Side-chain changes in a minibinder against NleG8

The target is the Escherichia T3SS effector protein NleG8.

Target sequence: MPVILNFSNGITLTPREVDAVRHVARHNNPETIIAGERHLRVHHIPGLDGFQVEAIPGSLLDRFGDRRRTHRELALALETQLNGGRTFLQAVSAYIAEARANPQVPERPEHPMYSRISSCSFTVNPDDLKCGELHLTCPITLCVPGKGIFVRNASDSDICSLYDPDALKEMVHHNASHPFSREPLTPRMIVHKNDCYFNEEKQQFCVKSSSGEDTYL

Starting binder sequence: SDAEADAQLDRDLQLVADILARQLAGNSKRSTASIMRRTLLQLAAGRPKMMKRAREIVMDWLRQ

Predicted starting complex, target first:
């Protein structure tokens, strides 16, 4: 559930509000916070347990002058509070320093695919996907999964299919080839649900074409 | 020396880029690139050669 903040010139959150925003961002990563008319997108970086906040312009007026500046200042103020008084850059710098001082002994390495699968998995709601049940059937299990993940049909394909994440993890564990392309499975083949749509003309899930940046640069 | 400092900063920029790419795998590629660019440019601030290098690292990642 999104957190709505009401304030005048700056963000000063209670400890409960800070915890609520952290919780939502960890769960829904990323999550949009609405503060008055300002939209702020909060990203959680799990390995650092750190947060970065983007100012999302709602109109052309938000892209220029004092409106842009105050919107970005609001984003930084929220970011600082979420990170316990330090900036995200400070969290990153501490991580670099620790990594230099304590080179990790190789553990059983986490395959990059498992992290990608976990991050990109979502609860399947057939009504939200606007397609027939046939298109919701996982190619591995041949069942409609309760949790889903989109995987490109080939490394260079913009067409993707819905998979059961647990079944996909099993394929990765056994070094199995992609069921359609016979290629090795790679993290880039996994697509976030927000980057996919159902193309009614093609009757297939497709990766959205990029048209521009939705953040200040 | 400046060359040694640049070499170490280059390694740090690459390390951070790799961390952000892995940790933000659930985000859109565009959002990840935006975060990566902001973070790397801040780490390289005050060193124009390294700021150029930071931009190159983001672009190389986007091409993958």
């Amino acid at each position: 559930m999104p957190v709505i903040l009401n304030f005048s010139n700056g963000i000063t959150l209670t400890p409960r509000e800070v915890d609520a925003v952290r919780h939502v961002a960890r769960h829904n990563n990323p999550e949009t916070i609405i503060a008055g008319e300002r939209h702020l997108r909060v990203h959680h970086i799990p390995g650092l347990d750190g947060f970065q906040v983007e100012a999302i312009p709602g109109s052309l007026l938000d892209r220029f002058g004092d409106r842009r500046r105050t919107h970005r200042e609001l984003a930084l103020a929220l970011e600082t509070q979420l990170n316990g008084g330090r900036t995200f850059l400070q969290a990153v710098s501490a991580y670099i320093a620790e990594a230099r001082a304590n080179p990790q002994v190789p553990e059983r390495p986490e395959h990059p695919m498992y992290s990608r699968i976990s991050s990109c998995s979502f609860t399947v709601n057939p009504d939200d996907l606007k397609c027939g049940e046939l298109h919701l059937t996982c190619p591995i299990t041949l069942c409609v999964p309760g949790k889903g993940i989109f995987v490109r049909n080939a490394s260079d394909s913009d067409i993707c299919s819905l998979y059961d994440p647990d079944a996909l993890k099993e394929m990765v564990h056994h070094n199995a080839s992609h069921p359609f392309s016979r290629e090795p499975l790679t993290p880039r083949m996994i697509v976030h649900k927000n980057d996919c749509y159902f193309n009614e003309e093609k009757q297939q899930f497709c990766v959205k074409s990029s048209s521009g940046e939705d953040t200040y640069l | 020396s400046d060359a040694e400092a640049d070499a170490q900063l280059d390694r740090d920029l690459q390390l951070v880029a790799d961390i952000l790419a892995r940790q933000l795998a659930g985000n859109s590629k565009r959002s990840t690139a935006s975060i990566m660019r902001r973070t790397l440019l801040q780490l390289a601030a005050g060193r124009p050669k390294m700021m150029k290098r930071a931009r190159e690292i983001v672009m190389d990642w986007l091409r993958q």

All structures and binding outcomes here are computed predictions, with no experimental measurements behind them.

1. Problem: Binder Arg38, in helix 2, contacts target Gln52, hydrogen-bonds to the Val53 backbone and forms a salt bridge with Glu79. Is p.Arg38Glu a good or bad idea for binding? Solution: Bad; predicted binding drops, and the starting design remains the current lead. The candidate cannot be placed reliably, but reversing the charge probably costs it an attraction to acidic target residues.

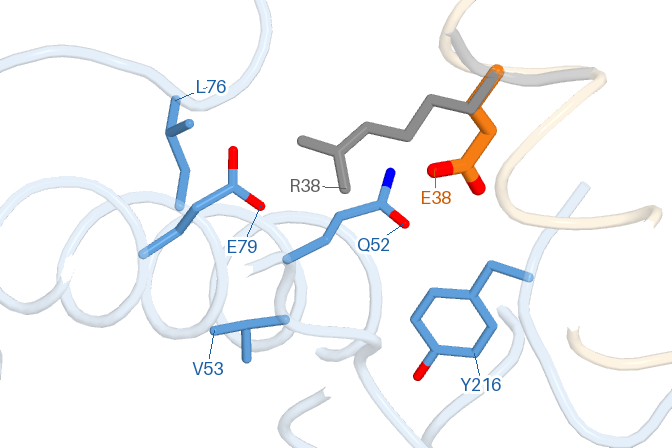
The p.Arg38Glu change on the earlier pose, with the old side chain gray, the new one orange and target residues, including Gln52, Val53 and Glu79, blue. Throughout, dashed lines are the polar contacts of just the one model drawn; the text goes by what most predictions agree on, which may be fewer bonds.

2. Problem: In binder helix 2, Ile35 rests against target His43 and Gln52, and binder Gln42 against target Leu89. Is p.Ile35Val with p.Gln42Gly beneficial, detrimental or neutral? Solution: Highly beneficial in the prediction; this becomes the current lead. Val35 keeps His43, while Gly42 only grazes Leu89. The binder shifts, its Ser31 replaces Asn27 in hydrogen-bonding to target His43, and its Arg38 hydrogen-bonds to Gln52. Smaller residues may seat the helix better, though neither change can be credited alone.

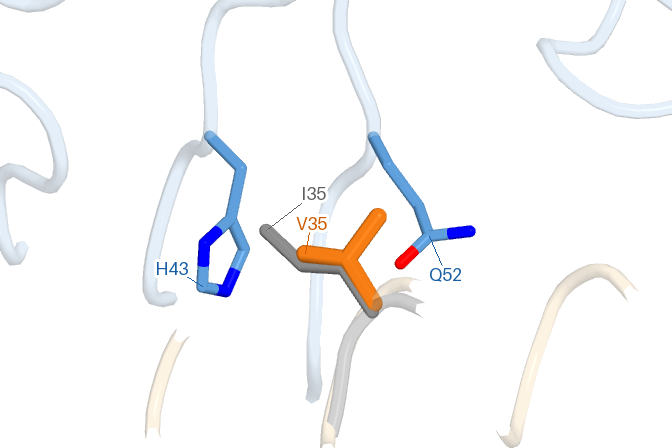
The p.Ile35Val change on the new pose, beside target His43 and Gln52.

3. Problem: Binder Val35 touches target His43. How would p.Val35Asn alter engagement? Solution: It greatly weakens modelled engagement. No dependable binding arrangement emerges; a polar amide probably suits this spot poorly compared with a branched hydrocarbon.

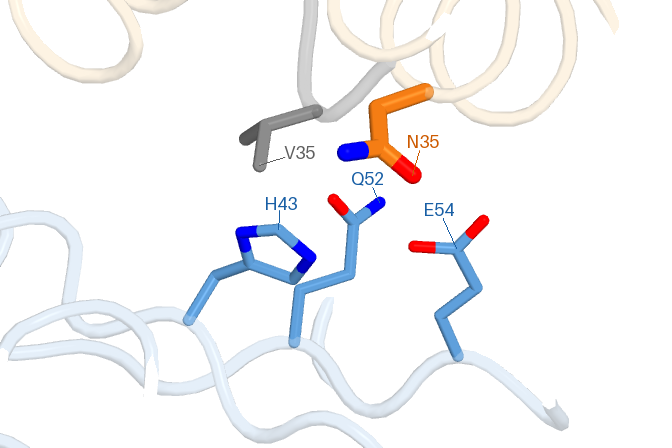
The p.Val35Asn change beside target His43, Gln52 and Glu54.

4. Problem: Binder Ser31, in helix 2, hydrogen-bonds to target His43. Is the effect of p.Ser31Asp on affinity positive, negative or null? Solution: Positive, by prediction, and the change is carried forward. In a shifted pose, Asp31 lies against target Pro30 and His43 and forms a salt bridge with Arg41. The added packing probably helps, perhaps alongside the charge pairing.

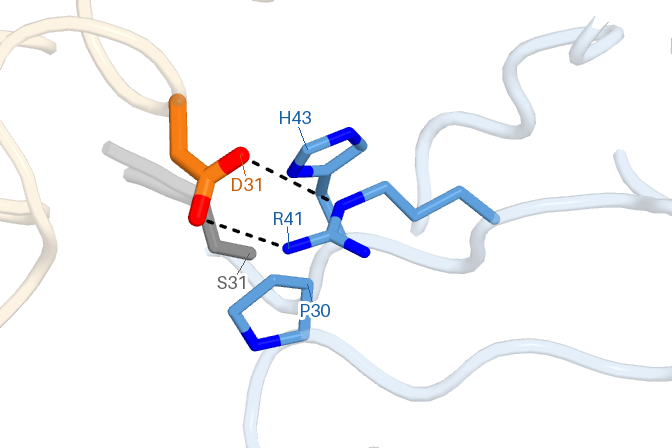
The p.Ser31Asp change beside target Pro30, Arg41 and His43.

5. Problem: Binder Asp31 now engages target Pro30, Arg41 and His43. Would p.Asp31Gly make a stronger or weaker candidate? Solution: Weaker, the prediction suggests, so Asp31 stays. Glycine merely brushes His43, and the pose shifts. Binder Thr39 gains contact with target Phe88, apparently too little to replace the missing side chain.

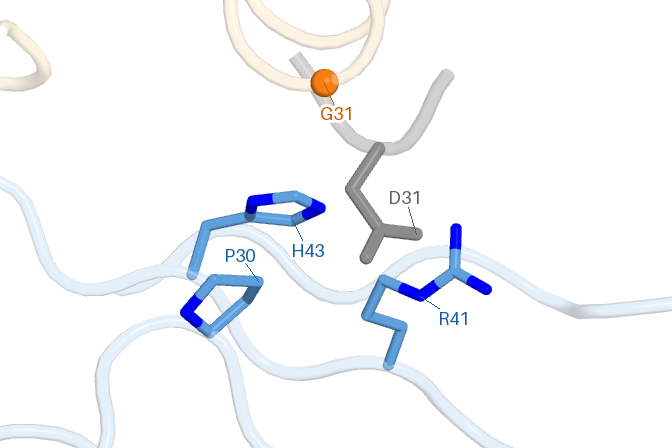
The p.Asp31Gly change beside target Pro30, Arg41 and His43.

6. Problem: Binder Ser34, in helix 2, hydrogen-bonds to target Glu54. Verdict on p.Ser34Asn? Solution: Detrimental to predicted binding. Asn34 also hydrogen-bonds to Glu54, so the contacts do not explain the decline.

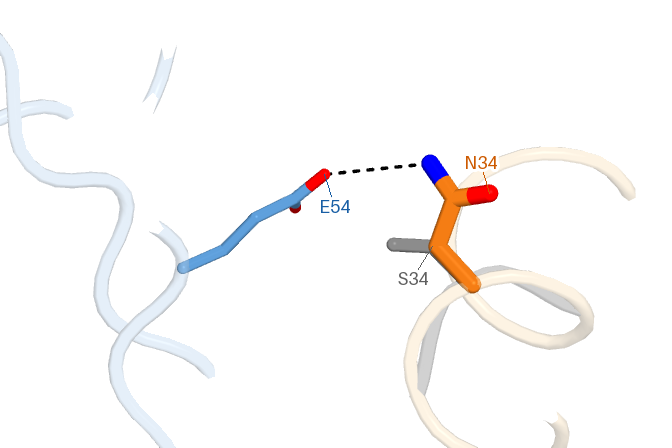
The p.Ser34Asn change beside target Glu54.

7. Problem: Binder Leu43, in helix 2, nestles against target Leu89 and Ile96. Is p.Leu43Pro a good or bad idea? Solution: Bad; predicted binding falls sharply, and the binder's placement becomes uncertain. Proline lacks the backbone hydrogen-bond donor a helix uses, so it probably distorts helix 2 while giving up leucine's hydrophobic contacts.

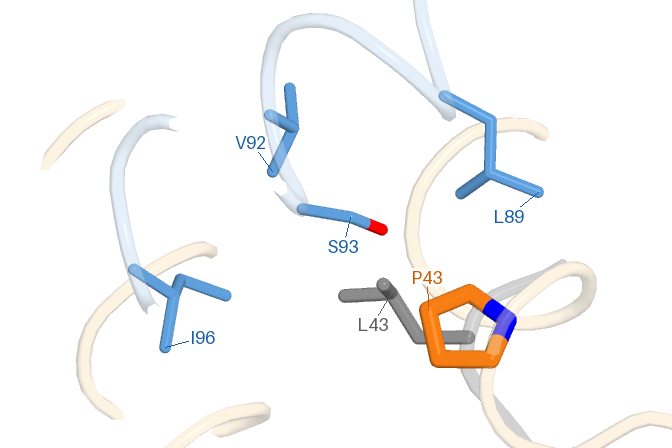
The p.Leu43Pro change on the earlier pose, beside target Leu89, Val92, Ser93 and Ile96.

8. Problem: Binder Gln8, in helix 1, leans on target Arg100. Choose a label for p.Gln8Val: beneficial, detrimental or neutral. Solution: Neutral, as computed, and the current lead stands. The pose shifts and valine scarcely reaches Arg100, suggesting that this contact contributes little.

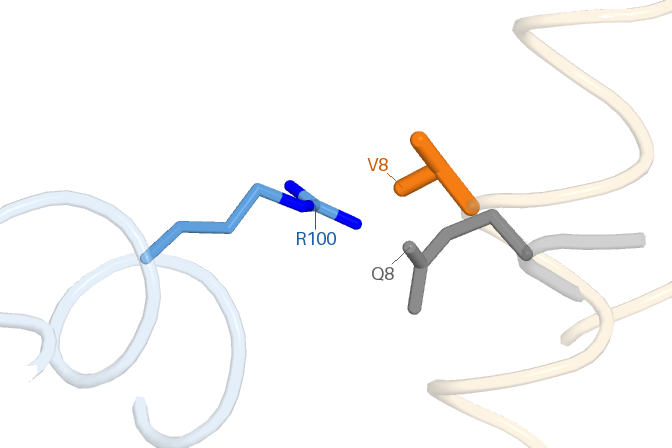
The p.Gln8Val change beside target Arg100.

9. Problem: Binder Gln23, in helix 1, contacts target Ile45 and hydrogen-bonds to the Gly47 backbone; binder Gly42 grazes target Leu89. How would p.Gln23Asn with p.Gly42Gln alter engagement? Solution: The pair weakens predicted engagement. Asn23 keeps both interactions, Gln42 rests on Leu89, and binder Thr39 reaches target Phe88 as the pose shifts. These contacts do not account for the loss, and neither change can be blamed alone.

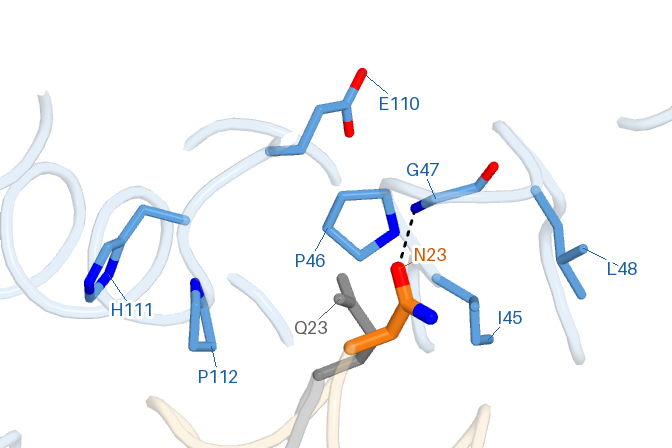
The p.Gln23Asn change with target residues including Ile45, Pro46 and Gly47.

10. Problem: Binder Arg22, in helix 1, skims target His111, while binder loop residue Asn27 skims target Asn29 and Pro30. Is the effect of p.Arg22Met with p.Asn27Met positive, negative or null? Solution: Strongly negative for expected affinity. Met22 hardly meets target Pro112, and Met27 settles against target Pro30 and His43. Binder Thr39 gains target Phe88, but binder Asp31 loses Pro30. Competition for Pro30 may contribute, although the two changes are not separated.

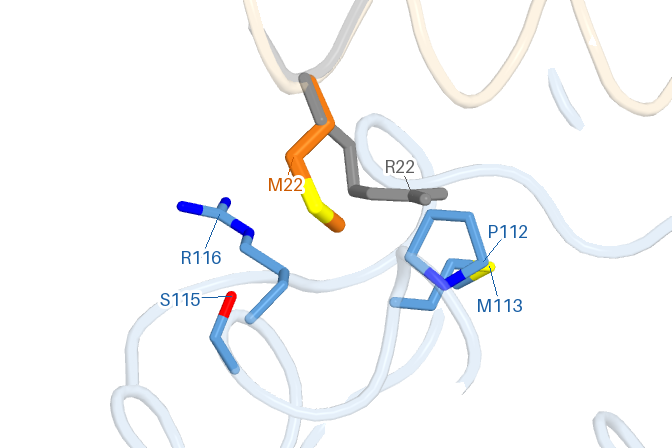
The p.Arg22Met change on the new pose, beside target Pro112, Met113, Ser115 and Arg116.

11. Problem: Binder Gln23 touches target Ile45 and hydrogen-bonds to the Gly47 backbone. Would p.Gln23Ser make a stronger or weaker candidate? Solution: Neither; predicted binding is about equivalent, and Gln23 stays. Serine preserves both interactions, which may be why it is tolerated. Binder Ile19 and Thr39 gain target Leu48 and Phe88, respectively, while binder Ser34 loses its hydrogen bond to target Glu54.

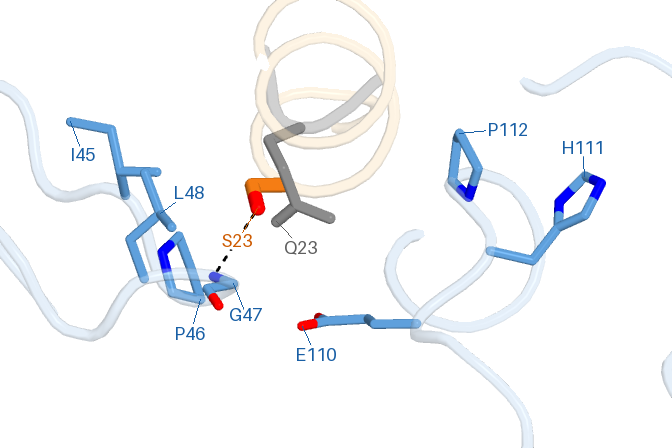
The p.Gln23Ser change with target residues including Ile45, Gly47 and Leu48.

12. Problem: Binder Gln8 contacts target Arg100; binder Asp31 contacts target Pro30 and His43 and pairs with Arg41. Verdict on p.Gln8Asp with p.Asp31Trp? Solution: Severely detrimental to modelled binding. Asp8 only brushes Arg100, and Trp31 lies against target His43 and Glu54, leaving Pro30 and Arg41. The binder shifts, its Ser34 loses the bond to Glu54, and its Arg22 gains a salt bridge with target Glu110. Tryptophan's bulk may displace the helix, but Asp8 could also contribute.

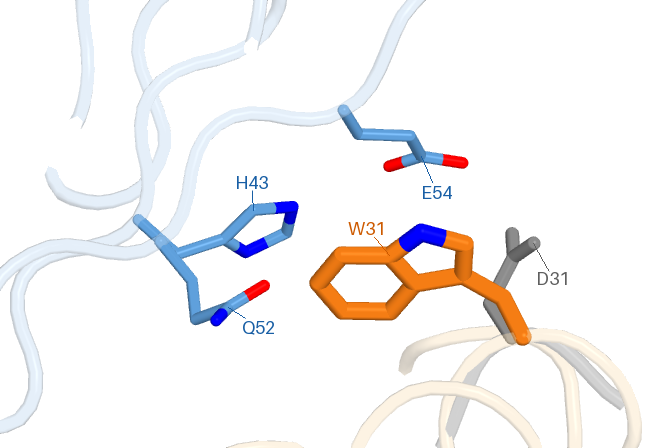
The p.Asp31Trp change on the new pose, beside target His43, Gln52 and Glu54.

13. Problem: Binder Val35 sits against target His43. Is p.Val35His a good or bad idea? Solution: Bad; computed binding drops steeply, with no trustworthy placement. Histidine is probably too bulky or polar to fit against the target's strands here.

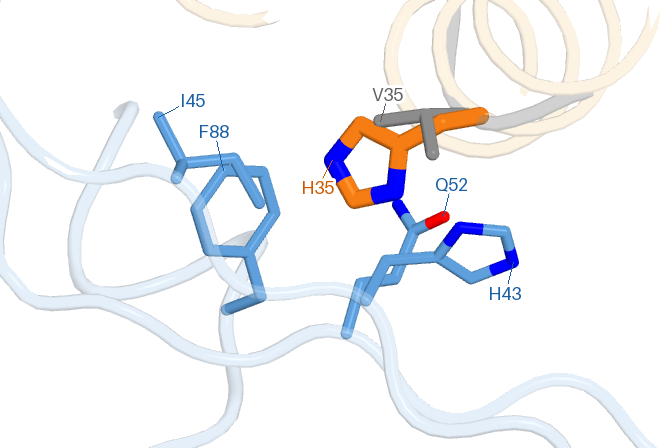
The p.Val35His change on the earlier pose, beside target His43, Ile45, Gln52 and Phe88.

14. Problem: Binder Ile19, in helix 1, contacts target Tyr95. Choose a label for p.Ile19Phe: beneficial, detrimental or neutral. Solution: Beneficial, by prediction; this becomes the current lead. Phe19 keeps Tyr95 and reaches target Ile45, Gly47 and Leu48, so its ring probably fills this largely hydrophobic patch better. As the pose shifts, binder Leu15 meets target Tyr95, binder Gln23 meets target Pro46, and binder Arg30 forms a salt bridge with target Glu54.

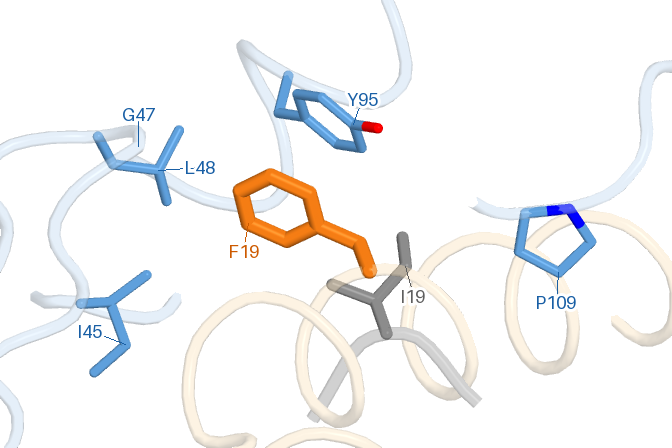
The p.Ile19Phe change beside target Ile45, Gly47, Leu48, Tyr95 and Pro109.

15. Problem: Binder Asp31 touches target Pro30 and His43 and pairs with Arg41, but now lies near the similarly charged target Glu54. How would p.Asp31Gln alter engagement? Solution: Predicted engagement is essentially unchanged, and Asp31 stays. Gln31 keeps only Pro30, while binder Leu24 gains target Ile45. Binder Arg30 loses both its salt bridge with Glu54 and its unfavorable proximity to Arg41. Lost attractions and relieved repulsions may roughly cancel.

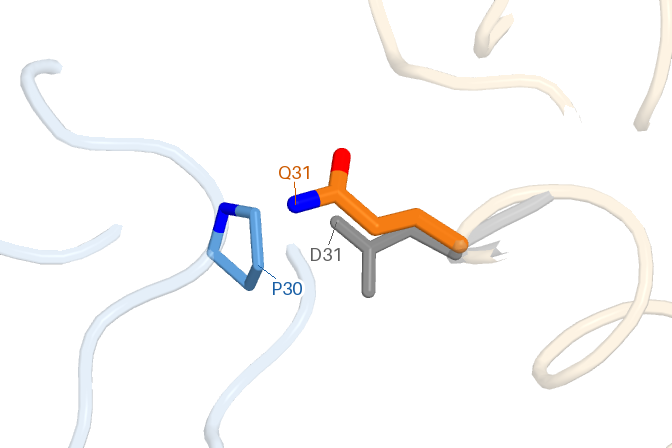
The p.Asp31Gln change on the new pose, beside target Pro30.

The best design overall is candidate 14, which carries p.Ile19Phe, p.Ser31Asp, p.Ile35Val and p.Gln42Gly. It is predicted to bind far better than the start, with a confidently modelled interface.

Final binder sequence: SDAEADAQLDRDLQLVADFLARQLAGNSKRDTASVMRRTLLGLAAGRPKMMKRAREIVMDWLRQ

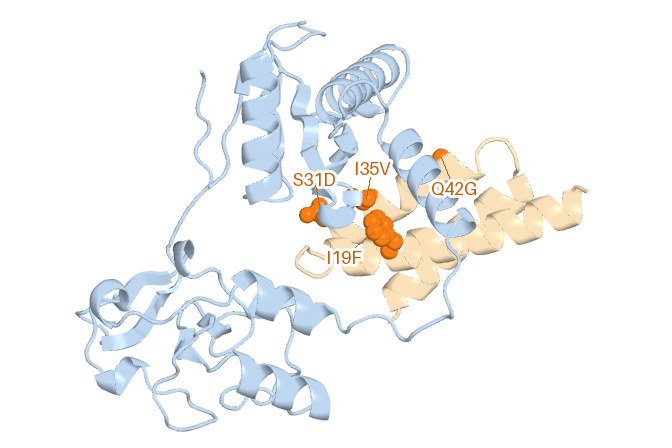
The final complex, with the target pale blue, the binder pale orange and side chains that differ from the start as orange spheres.

Against NleG8, the predictions favor hydrophobic packing bordered by polar contacts. Binder position 19 does better with phenylalanine's ring spanning target Ile45, Leu48 and Tyr95. Binder Val16 and Leu43 cover target Leu89, Val92 and Ile96, while binder Asp12, never varied, pairs with target Arg100. Along the target's strands, the binder's favored residues are a small hydrophobic valine at 35 (introduced together with Gly42), serine at 34 and arginine at 38. Position 31 suits a medium-sized polar side chain, aspartate or glutamine, that reaches target Pro30; its salt bridge appears dispensable.

The binder is predicted to tolerate valine at 8 and serine at 23. The predictions discourage glycine at 31, asparagine at 34, asparagine or histidine at 35, glutamate at 38 and proline at 43, along with the pairs Asn23 and Gln42, Met22 and Met27, and Asp8 and Trp31.